Side-chain edits in a minibinder against a bacterial recombinase zinc beta ribbon domain-containing protein

The target sequence, possibly a single domain of the full protein, was: MILGKCPYCSDGNVEVRDKEVSGKKVKLYACSNAHWKTEDGELFELRDDASCEFRIWQNALGKYGKWLTYKEVRELLENETIEVELLSKKYGKKVYYKKFITLNPEYGVSVIWD

The starting binder, 81 residues long, was: KLIIMIIIMIYKKIIKNLINYYYDKGKISESDRNRLLRQARVLIANAVVLAQDEDDDEELMEYLLEKILKLIKRIIQKIIQ

Co-folded model of the target and the binder:
């Protein structure tokens, strides 16, 4: 399944790939020119034959209770920046905050805190 | 959190300097240098992102340290061949 054009290479498309990370099924939204290998399901290496390294892990914002959906990734690729709800725990309470997230060439996605 | 980002930056610099040192000594090619630098950067980024499922900063640090040490070992092995 293709979610959009790769923002960092001229001929790549961002695809949905199924991975297993520490025994947990996680989707990887990766450029078609990015190829990954792992020996232990924990360290994911870029293969020598890859010409692009762009990817977004489904659980990249997991610390904030957010696993990215196909729709959110598609919108992110179209607009570069989108608004999402993130979870914060303050004073023993779960509180949801709206924050913008943006494409990041190194980490895939990052949160805009200001 | 800020401390974790500083530690990651330090390890990135150490790994970069190690790879460039062996390149400057003629032990690895320019192609090998560029490939190893990219692979190290990407592996560290994956480890950082995937570690964010940990709730405790101390466990996050231990996880990242373990993965970075495995990366350093792998780089050294590729240089030695």
């Amino acid at each position: 399944m293709i979610l959009g054009k790769c923002p960092y290479c001229s001929d790549g498309n961002v695809e949905v790939r199924d991975k297993e990370v520490s025994g947990k099924k996680v989707k990887l939204y990766a450029c078609s020119n990015a190829h990954w290998k792992t020996e232990d399901g924990e360290l994911f290496e870029l293969r020598d034959d890859a010409s692009c390294e762009f990817r977004i892990w489904q659980n990249a914002l997991g610390k904030y209770g957010k696993w990215l959906t196909y729709k959110e990734v598609r919108e992110l690729l179209e607009n570069e920046t989108i608004e999402v709800e993130l979870l914060s725990k303050k004073y023993g309470k779960k509180v949801y905050y709206k924050k913008f997230i943006t494409l990041n060439p190194e980490y895939g996605v990052s949160v805009i805190w200001d | 959190k800020l401390i974790i980002m500083i530690i990651i930056m330090i390890y990135k610099k150490i790994i970069k300097n190690l790879i460039n040192y062996y390149y400057d000594k003629g032990k690895i090619s320019e192609s090998d240098r560029n490939r190893l630098l990219r692979q190290a950067r990407v592996l560290i980024a994956n480890a950082v992102v995937l570690a964010q499922d940990e709730d405790d900063d101390e466990e996050l640090m231990e996880y990242l340290l373990e993965k970075i040490l495995k990366l350093i070992k792998r780089i050294i092995q590729k240089i030695i061949q």

The site combined aromatic and aliphatic target residues, including V21, W36, F44, W57 and Y107, with loops rich in acids such as E39, E42, E45 and D48. The binder laid its second helix across this surface, while its third helix ran beside the target loop from E39 to E45. All structures and binding outcomes described here came from computational prediction, and none was measured. Each variant was built on and compared with the reference, meaning the best design up to that point, and its edits were carried forward only if it became the new reference.

1. Q52N/E54P ranked about level with the reference. In the loop after the binder's second helix, Q52 had made a backbone-to-backbone hydrogen bond with target K63. N52 instead rested against target G62, and P54 met target K63, while binder D53 lost its salt bridge to target K24. The new packing may have offset the lost polar contacts.

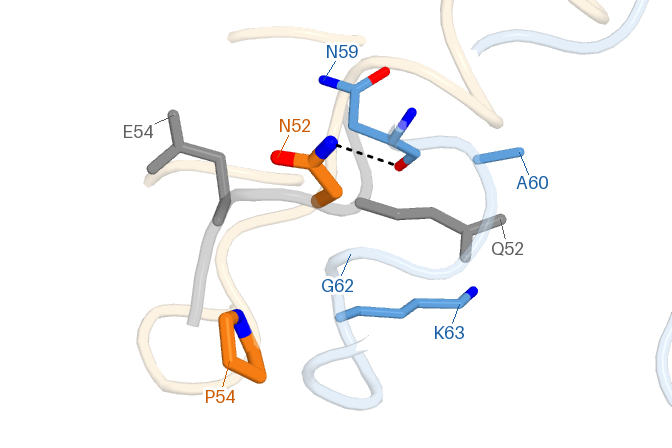
Q52N/E54P beside target N59, A60, G62 and K63, with old side chains in gray, new ones in orange and target residues in blue. The close-ups each come from a single predicted structure, whose polar contacts are dashed; the discussion ignores those that don't recur across predictions.

2. R74K left predicted binding essentially unchanged. From the binder's third helix, arginine had formed salt bridges with target E39 and E45 and leaned against E45. Lysine did the same, which suggests that these acids needed a positive charge within reach more than the particular shape of arginine.

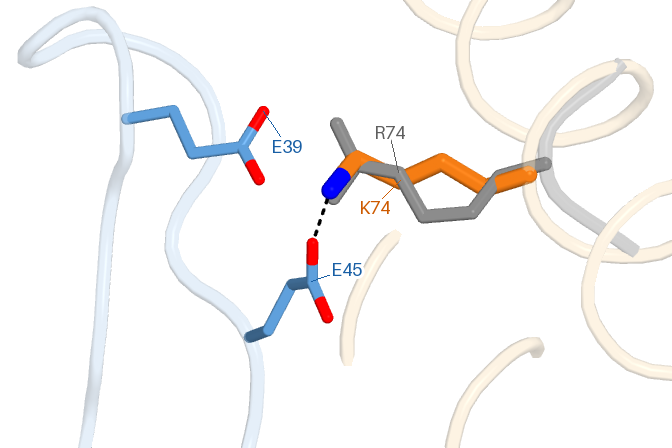
R74K with target E39 and E45.

3. A45Y brought a large predicted loss. The alanine, on the binder's second helix, had sat against target E106 and Y107, and with tyrosine the binder could not be placed reliably. A methyl group fits where two surfaces approach closely, so the much larger ring probably crowded this spot.

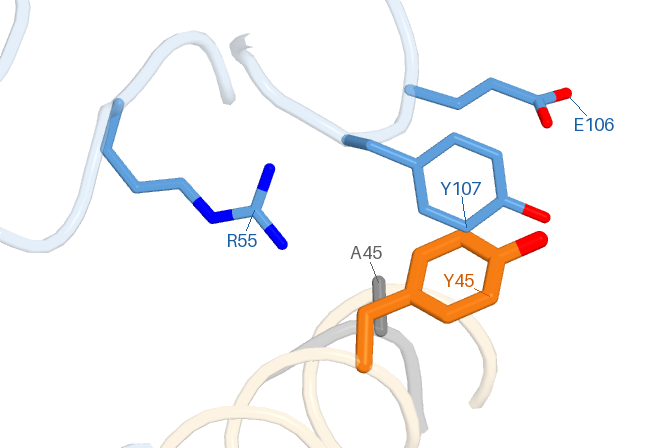
A45Y among target R55, E106 and Y107.

4. With Q52G, the modelled interaction was about as strong as before. The glycine only grazed target K63, to which glutamine had been hydrogen bonded through the backbone, and binder R41 gained contact with target E106. The side chain at this loop position appeared to contribute little.

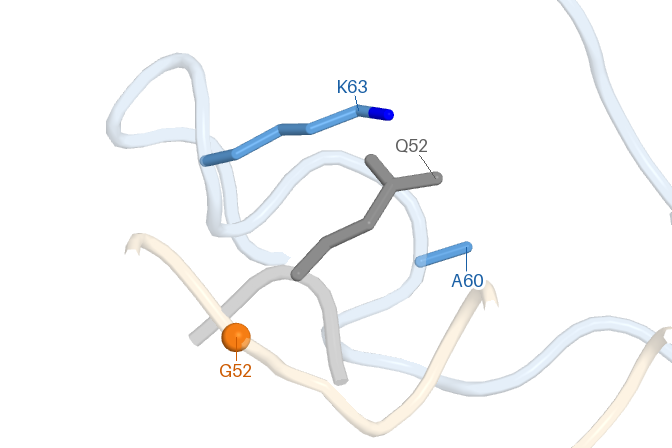
Q52G near target A60 and K63.

5. Q39V/N46L ranked far lower. On the binder's second helix, Q39 had hydrogen bonded to target D48 and the backbone of target L46, and N46 to target R55, W57 and the F44 backbone. The variant had no dependable docking arrangement. Valine and leucine side chains cannot form such bonds, a likely cause, although the cost could not be divided between the edits.

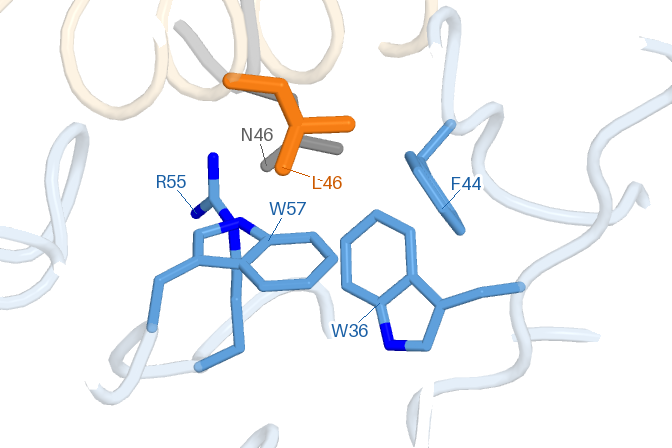
N46L, laid onto the earlier design's pose, with target W36, F44, R55 and W57.

6. K12F/A45Y was predicted to bind much more weakly. On the binder's first helix, K12 had formed a salt bridge with target E106, whereas phenylalanine found no lasting partner. Y45 remained against target E106 and Y107, but binder V48 lost touch with Y107. Since A45Y alone had been very costly, the tyrosine could account for the result, leaving the effect of K12F uncertain.

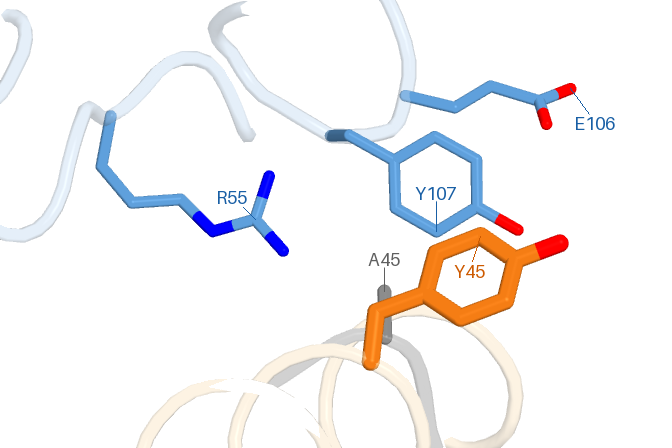
A45Y with target R55, E106 and Y107.

7. A51H produced a predicted gain and became the reference. At the end of the binder's second helix, alanine had made no consistent contact. Histidine reached target E42, lying against it and hydrogen bonding to its backbone, which plausibly anchored this end of the helix. Other contacts shifted too: binder R38 and R41 settled against target E53 and E106 respectively, while the salt bridge from binder D53 to target K24 disappeared.

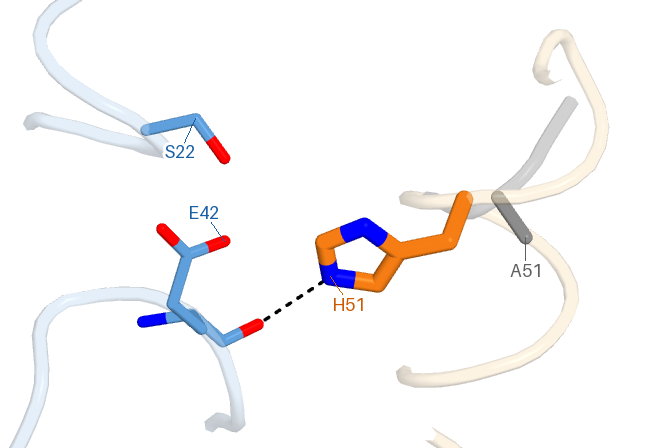
A51H beside target S22 and E42.

8. V42R made the modelled interaction far weaker. Valine, in the middle of the binder's second helix, had nestled among target W36, L46 and E53, and the arginine variant could not be positioned with any certainty. Even with an acid nearby, a long, charged side chain was probably too bulky and too costly to bury in this partly hydrophobic space.

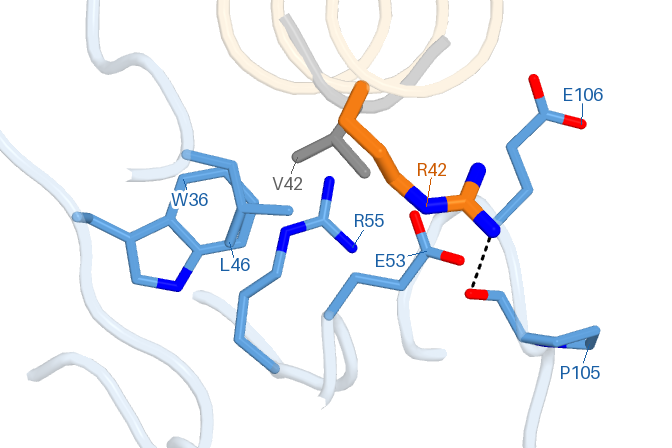
V42R surrounded by target W36, L46, E53, R55, P105 and E106.

9. K1N/L43V gave neither a predicted gain nor a loss. Binder position 1 had no regular partner before or after. On the second helix, valine touched target L43 and E45 just as leucine had. Binder K67 gained a salt bridge to target E42 while H51 lost its hydrogen bond to that residue, changes that may have roughly cancelled.

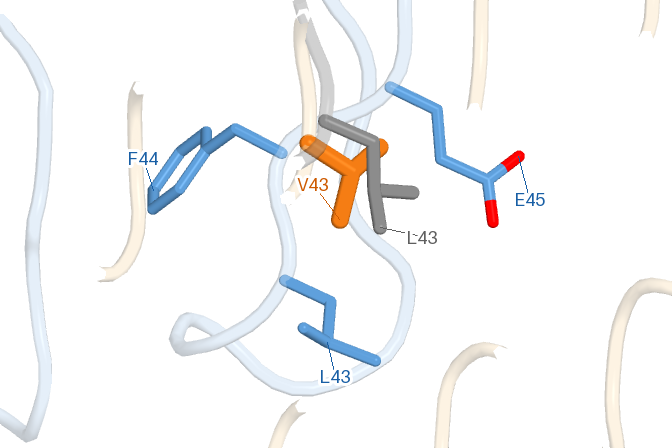
Binder L43V facing target L43, F44 and E45.

10. M5K/L43A was predicted to bind much more tightly and became the reference. Position 5, on the binder's first helix, had no persistent target contact as either residue. A43 kept the contact with target E45 but gave up target L43. Binder N46 now pressed against target F44 and binder K67 paired with target E42, although H51 lost its hold on E42. The smaller side chain may have let the helix settle closer, but this variant did not separate the two edits.

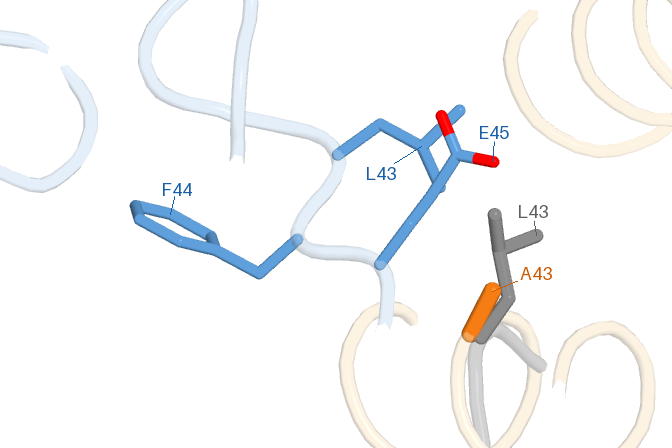
Binder L43A opposite target L43, F44 and E45.

11. K1N/A43V ranked far lower than the new reference. Binder position 1 again stayed free of the target, and valine met target E45 as alanine had. The losses lay elsewhere along the binder's second helix: R35 no longer rested on target D48, Q39 lost its hydrogen bond to D48, and N46 lost its packing against target F44. The branched valine may have nudged the helix out of its close fit.

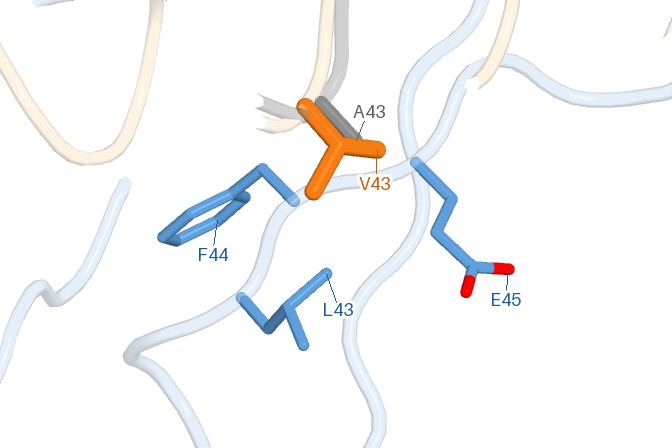
A43V with target L43, F44 and E45.

12. L71Y/K78Q, both on the binder's third helix, was predicted to bind worse. Tyrosine lay more fully against target L43 and E45, which leucine had only brushed. Glutamine removed a positive charge near target K37, but also the salt bridge that K78 had made with target D48. Either the lost charge pair or the added bulk could have been responsible, and fuller packing did not ensure a higher rank.

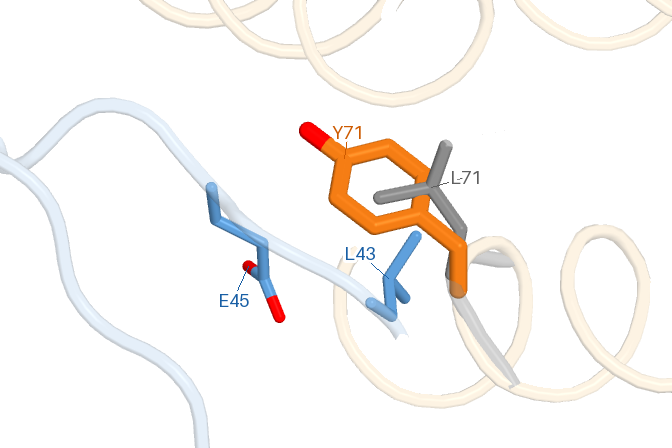
L71Y alongside target L43 and E45.

13. A43V on its own caused a large predicted loss. Valine touched target L43 as well as E45, yet the binder again lost R35 packing and the Q39 hydrogen bond at target D48, along with N46 packing at target F44. Valine was therefore enough to explain variant 11 without K1N. In this reference, a little extra bulk seemed to disturb contacts well along the helix.

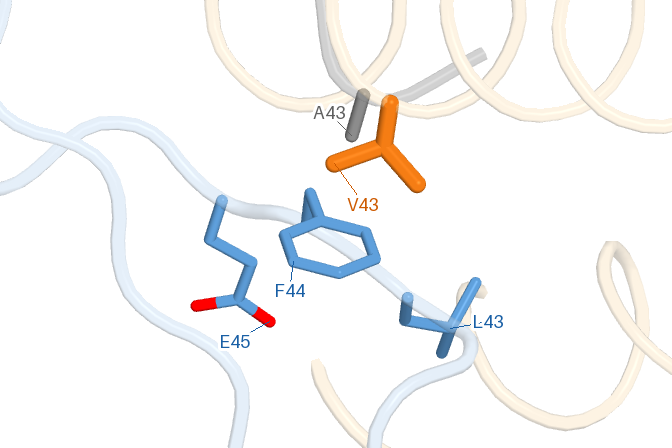
A43V next to target L43, F44 and E45.

14. With N46M/R74K, the modelled interaction got weaker. Methionine lay among target W36, F44, R55 and W57 but lacked asparagine's hydrogen bonds to R55, W57 and the F44 backbone. Binder K74 preserved the salt bridges to target E39 and E45. Because R74K had been neutral earlier, N46M was the likelier cause, suggesting that nonpolar contact could not replace those bonds.

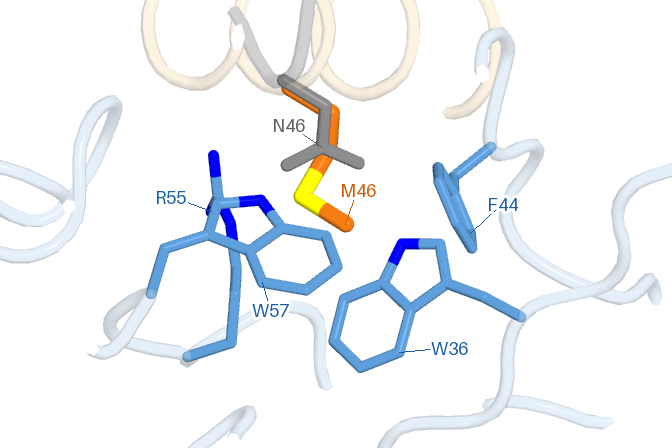
N46M among target W36, F44, R55 and W57.

15. A43V/I75K ranked higher and became the reference. On the binder's third helix, I75 had had no stable partner, whereas lysine formed a salt bridge with target E45 despite the nearby positive charge of target K37. V43 only skimmed target L43, F44 and E45. Binder H51 regained target E42 and binder K12 hydrogen bonded to target Y107, while binder R35 let go of target D48. Since A43V alone had ranked far lower, the gain pointed to I75K, which perhaps favored a shifted fit with room for valine.

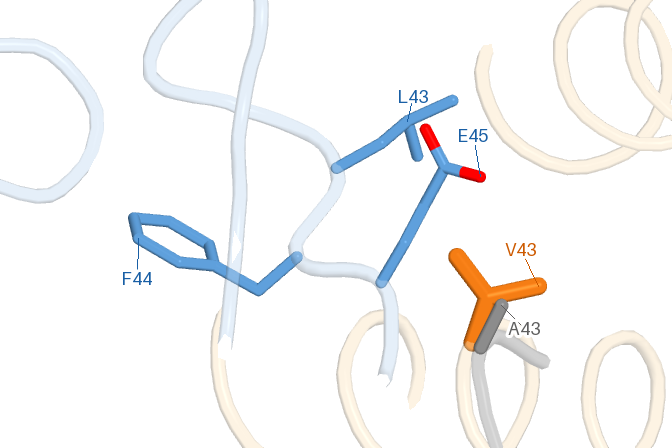
A43V shown with target L43, F44 and E45.

16. R38H/L50N was predicted to bind about as well as the reference. On the binder's second helix, R38 had touched target L46 and formed a salt bridge with target E53; histidine lay against E53 and hydrogen bonded to it. N50 kept leucine's contacts with target V21 and W57, lost F44, and bonded through its backbone to target N59. New polar contacts, including a salt bridge from binder E54 to target K89, may have balanced the reduced packing.

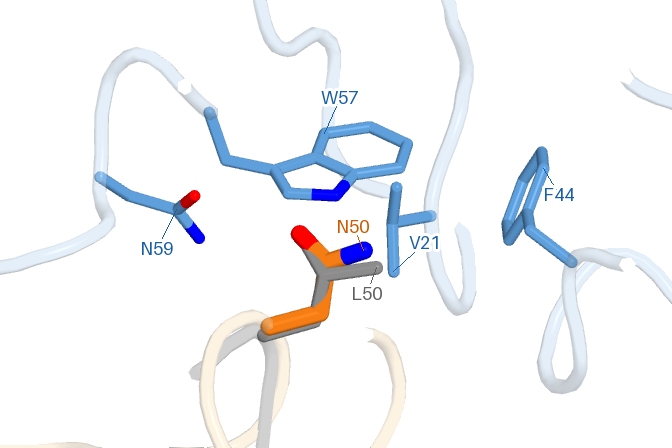
L50N near target V21, F44, W57 and N59.

17. N46H led to a predicted loss. Histidine hydrogen bonded to target W36, R55 and W57 and packed broadly among them, but lacked asparagine's bond to the backbone of target F44. Binder H51 also came away from target E42. Methionine had missed the same backbone bond, so the exact reach and geometry of asparagine probably mattered more than the extent of contact.

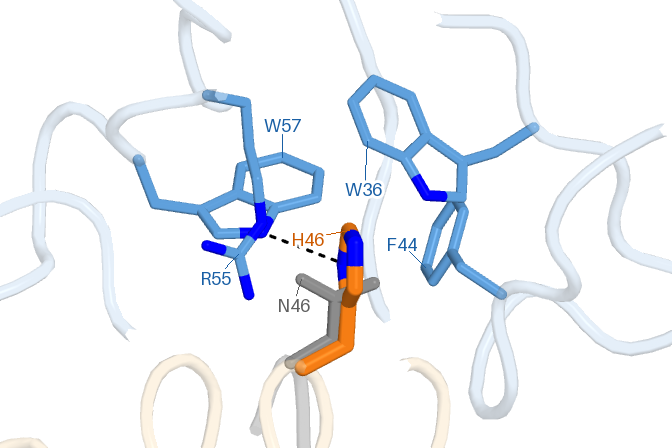
N46H with target W36, F44, R55 and W57.

18. V43L/V49A was predicted to bind more weakly. On the binder's second helix, V49 had fitted against target W57, A60 and Y107, whereas alanine reached only W57. Binder L43 leaned on target E45, which valine had only skimmed, and binder H51 lost target E42. An underfilled hydrophobic patch at position 49 is a reasonable explanation, though the larger residue at 43 may have contributed.

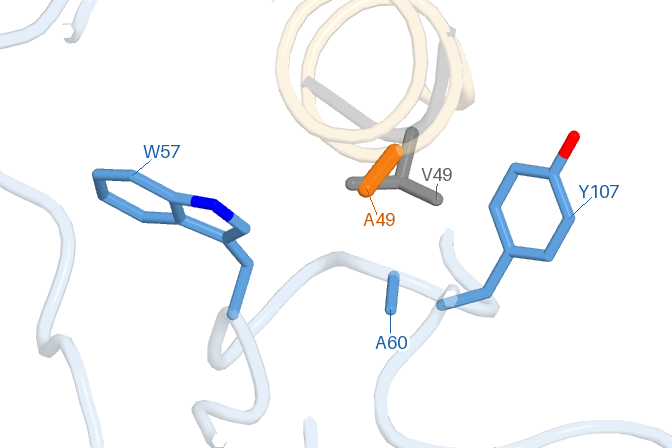
V49A beside target W57, A60 and Y107.

The best design overall was variant 15, which carried M5K/L43V/A51H/I75K relative to the start. It ranked far higher than the starting binder, and its interface was predicted with confidence.

Its sequence was: KLIIKIIIMIYKKIIKNLINYYYDKGKISESDRNRLLRQARVVIANAVVLHQDEDDDEELMEYLLEKILKLIKRKIQKIIQ

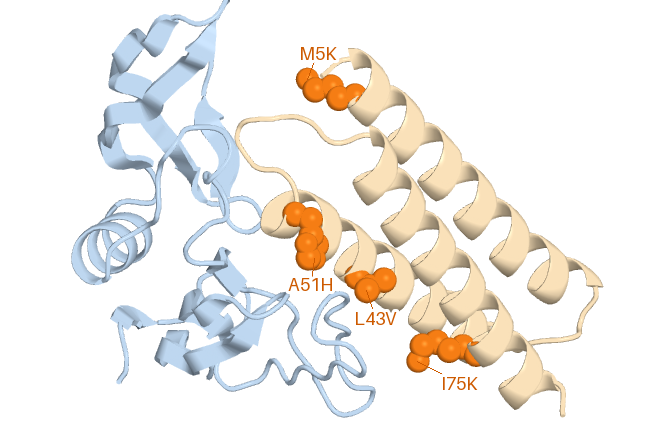
The whole final complex, with the target in pale blue, the binder in pale orange and the side chains that differ from the start as orange spheres.

For this target, the predictions favor a binder whose second helix presents closely fitting nonpolar side chains: V42 against target W36, A45 against target E106 and Y107, and V49 against target W57, A60 and Y107. Among them, binder position 46 is best served by asparagine, which bonds to target R55, W57 and the F44 backbone. Histidine at binder position 51 extends the interface to target E42.

Around that core, the predictions favor positive charges facing the target's acids, notably binder K75 opposite target E45. The final model also paired binder K12 with target E106, R38 and R41 with target E53, and K67 with target D40 and E42. Binder positions 38, 50, 52, 54 and 74 accepted the replacements tried in at least one setting. Position 43 depended on its surroundings: alanine was strongly preferred to valine before K75 was added, yet valine was accommodated alongside it.

The predictions argue against a large side chain at binder position 42 or 45, and against trading the hydrogen bonds of N46 for broader packing. Less certainly, because the edits came in pairs, they also disfavor shrinking V49 while enlarging residue 43, or combining a ring at position 71 with removal of the charge at 78.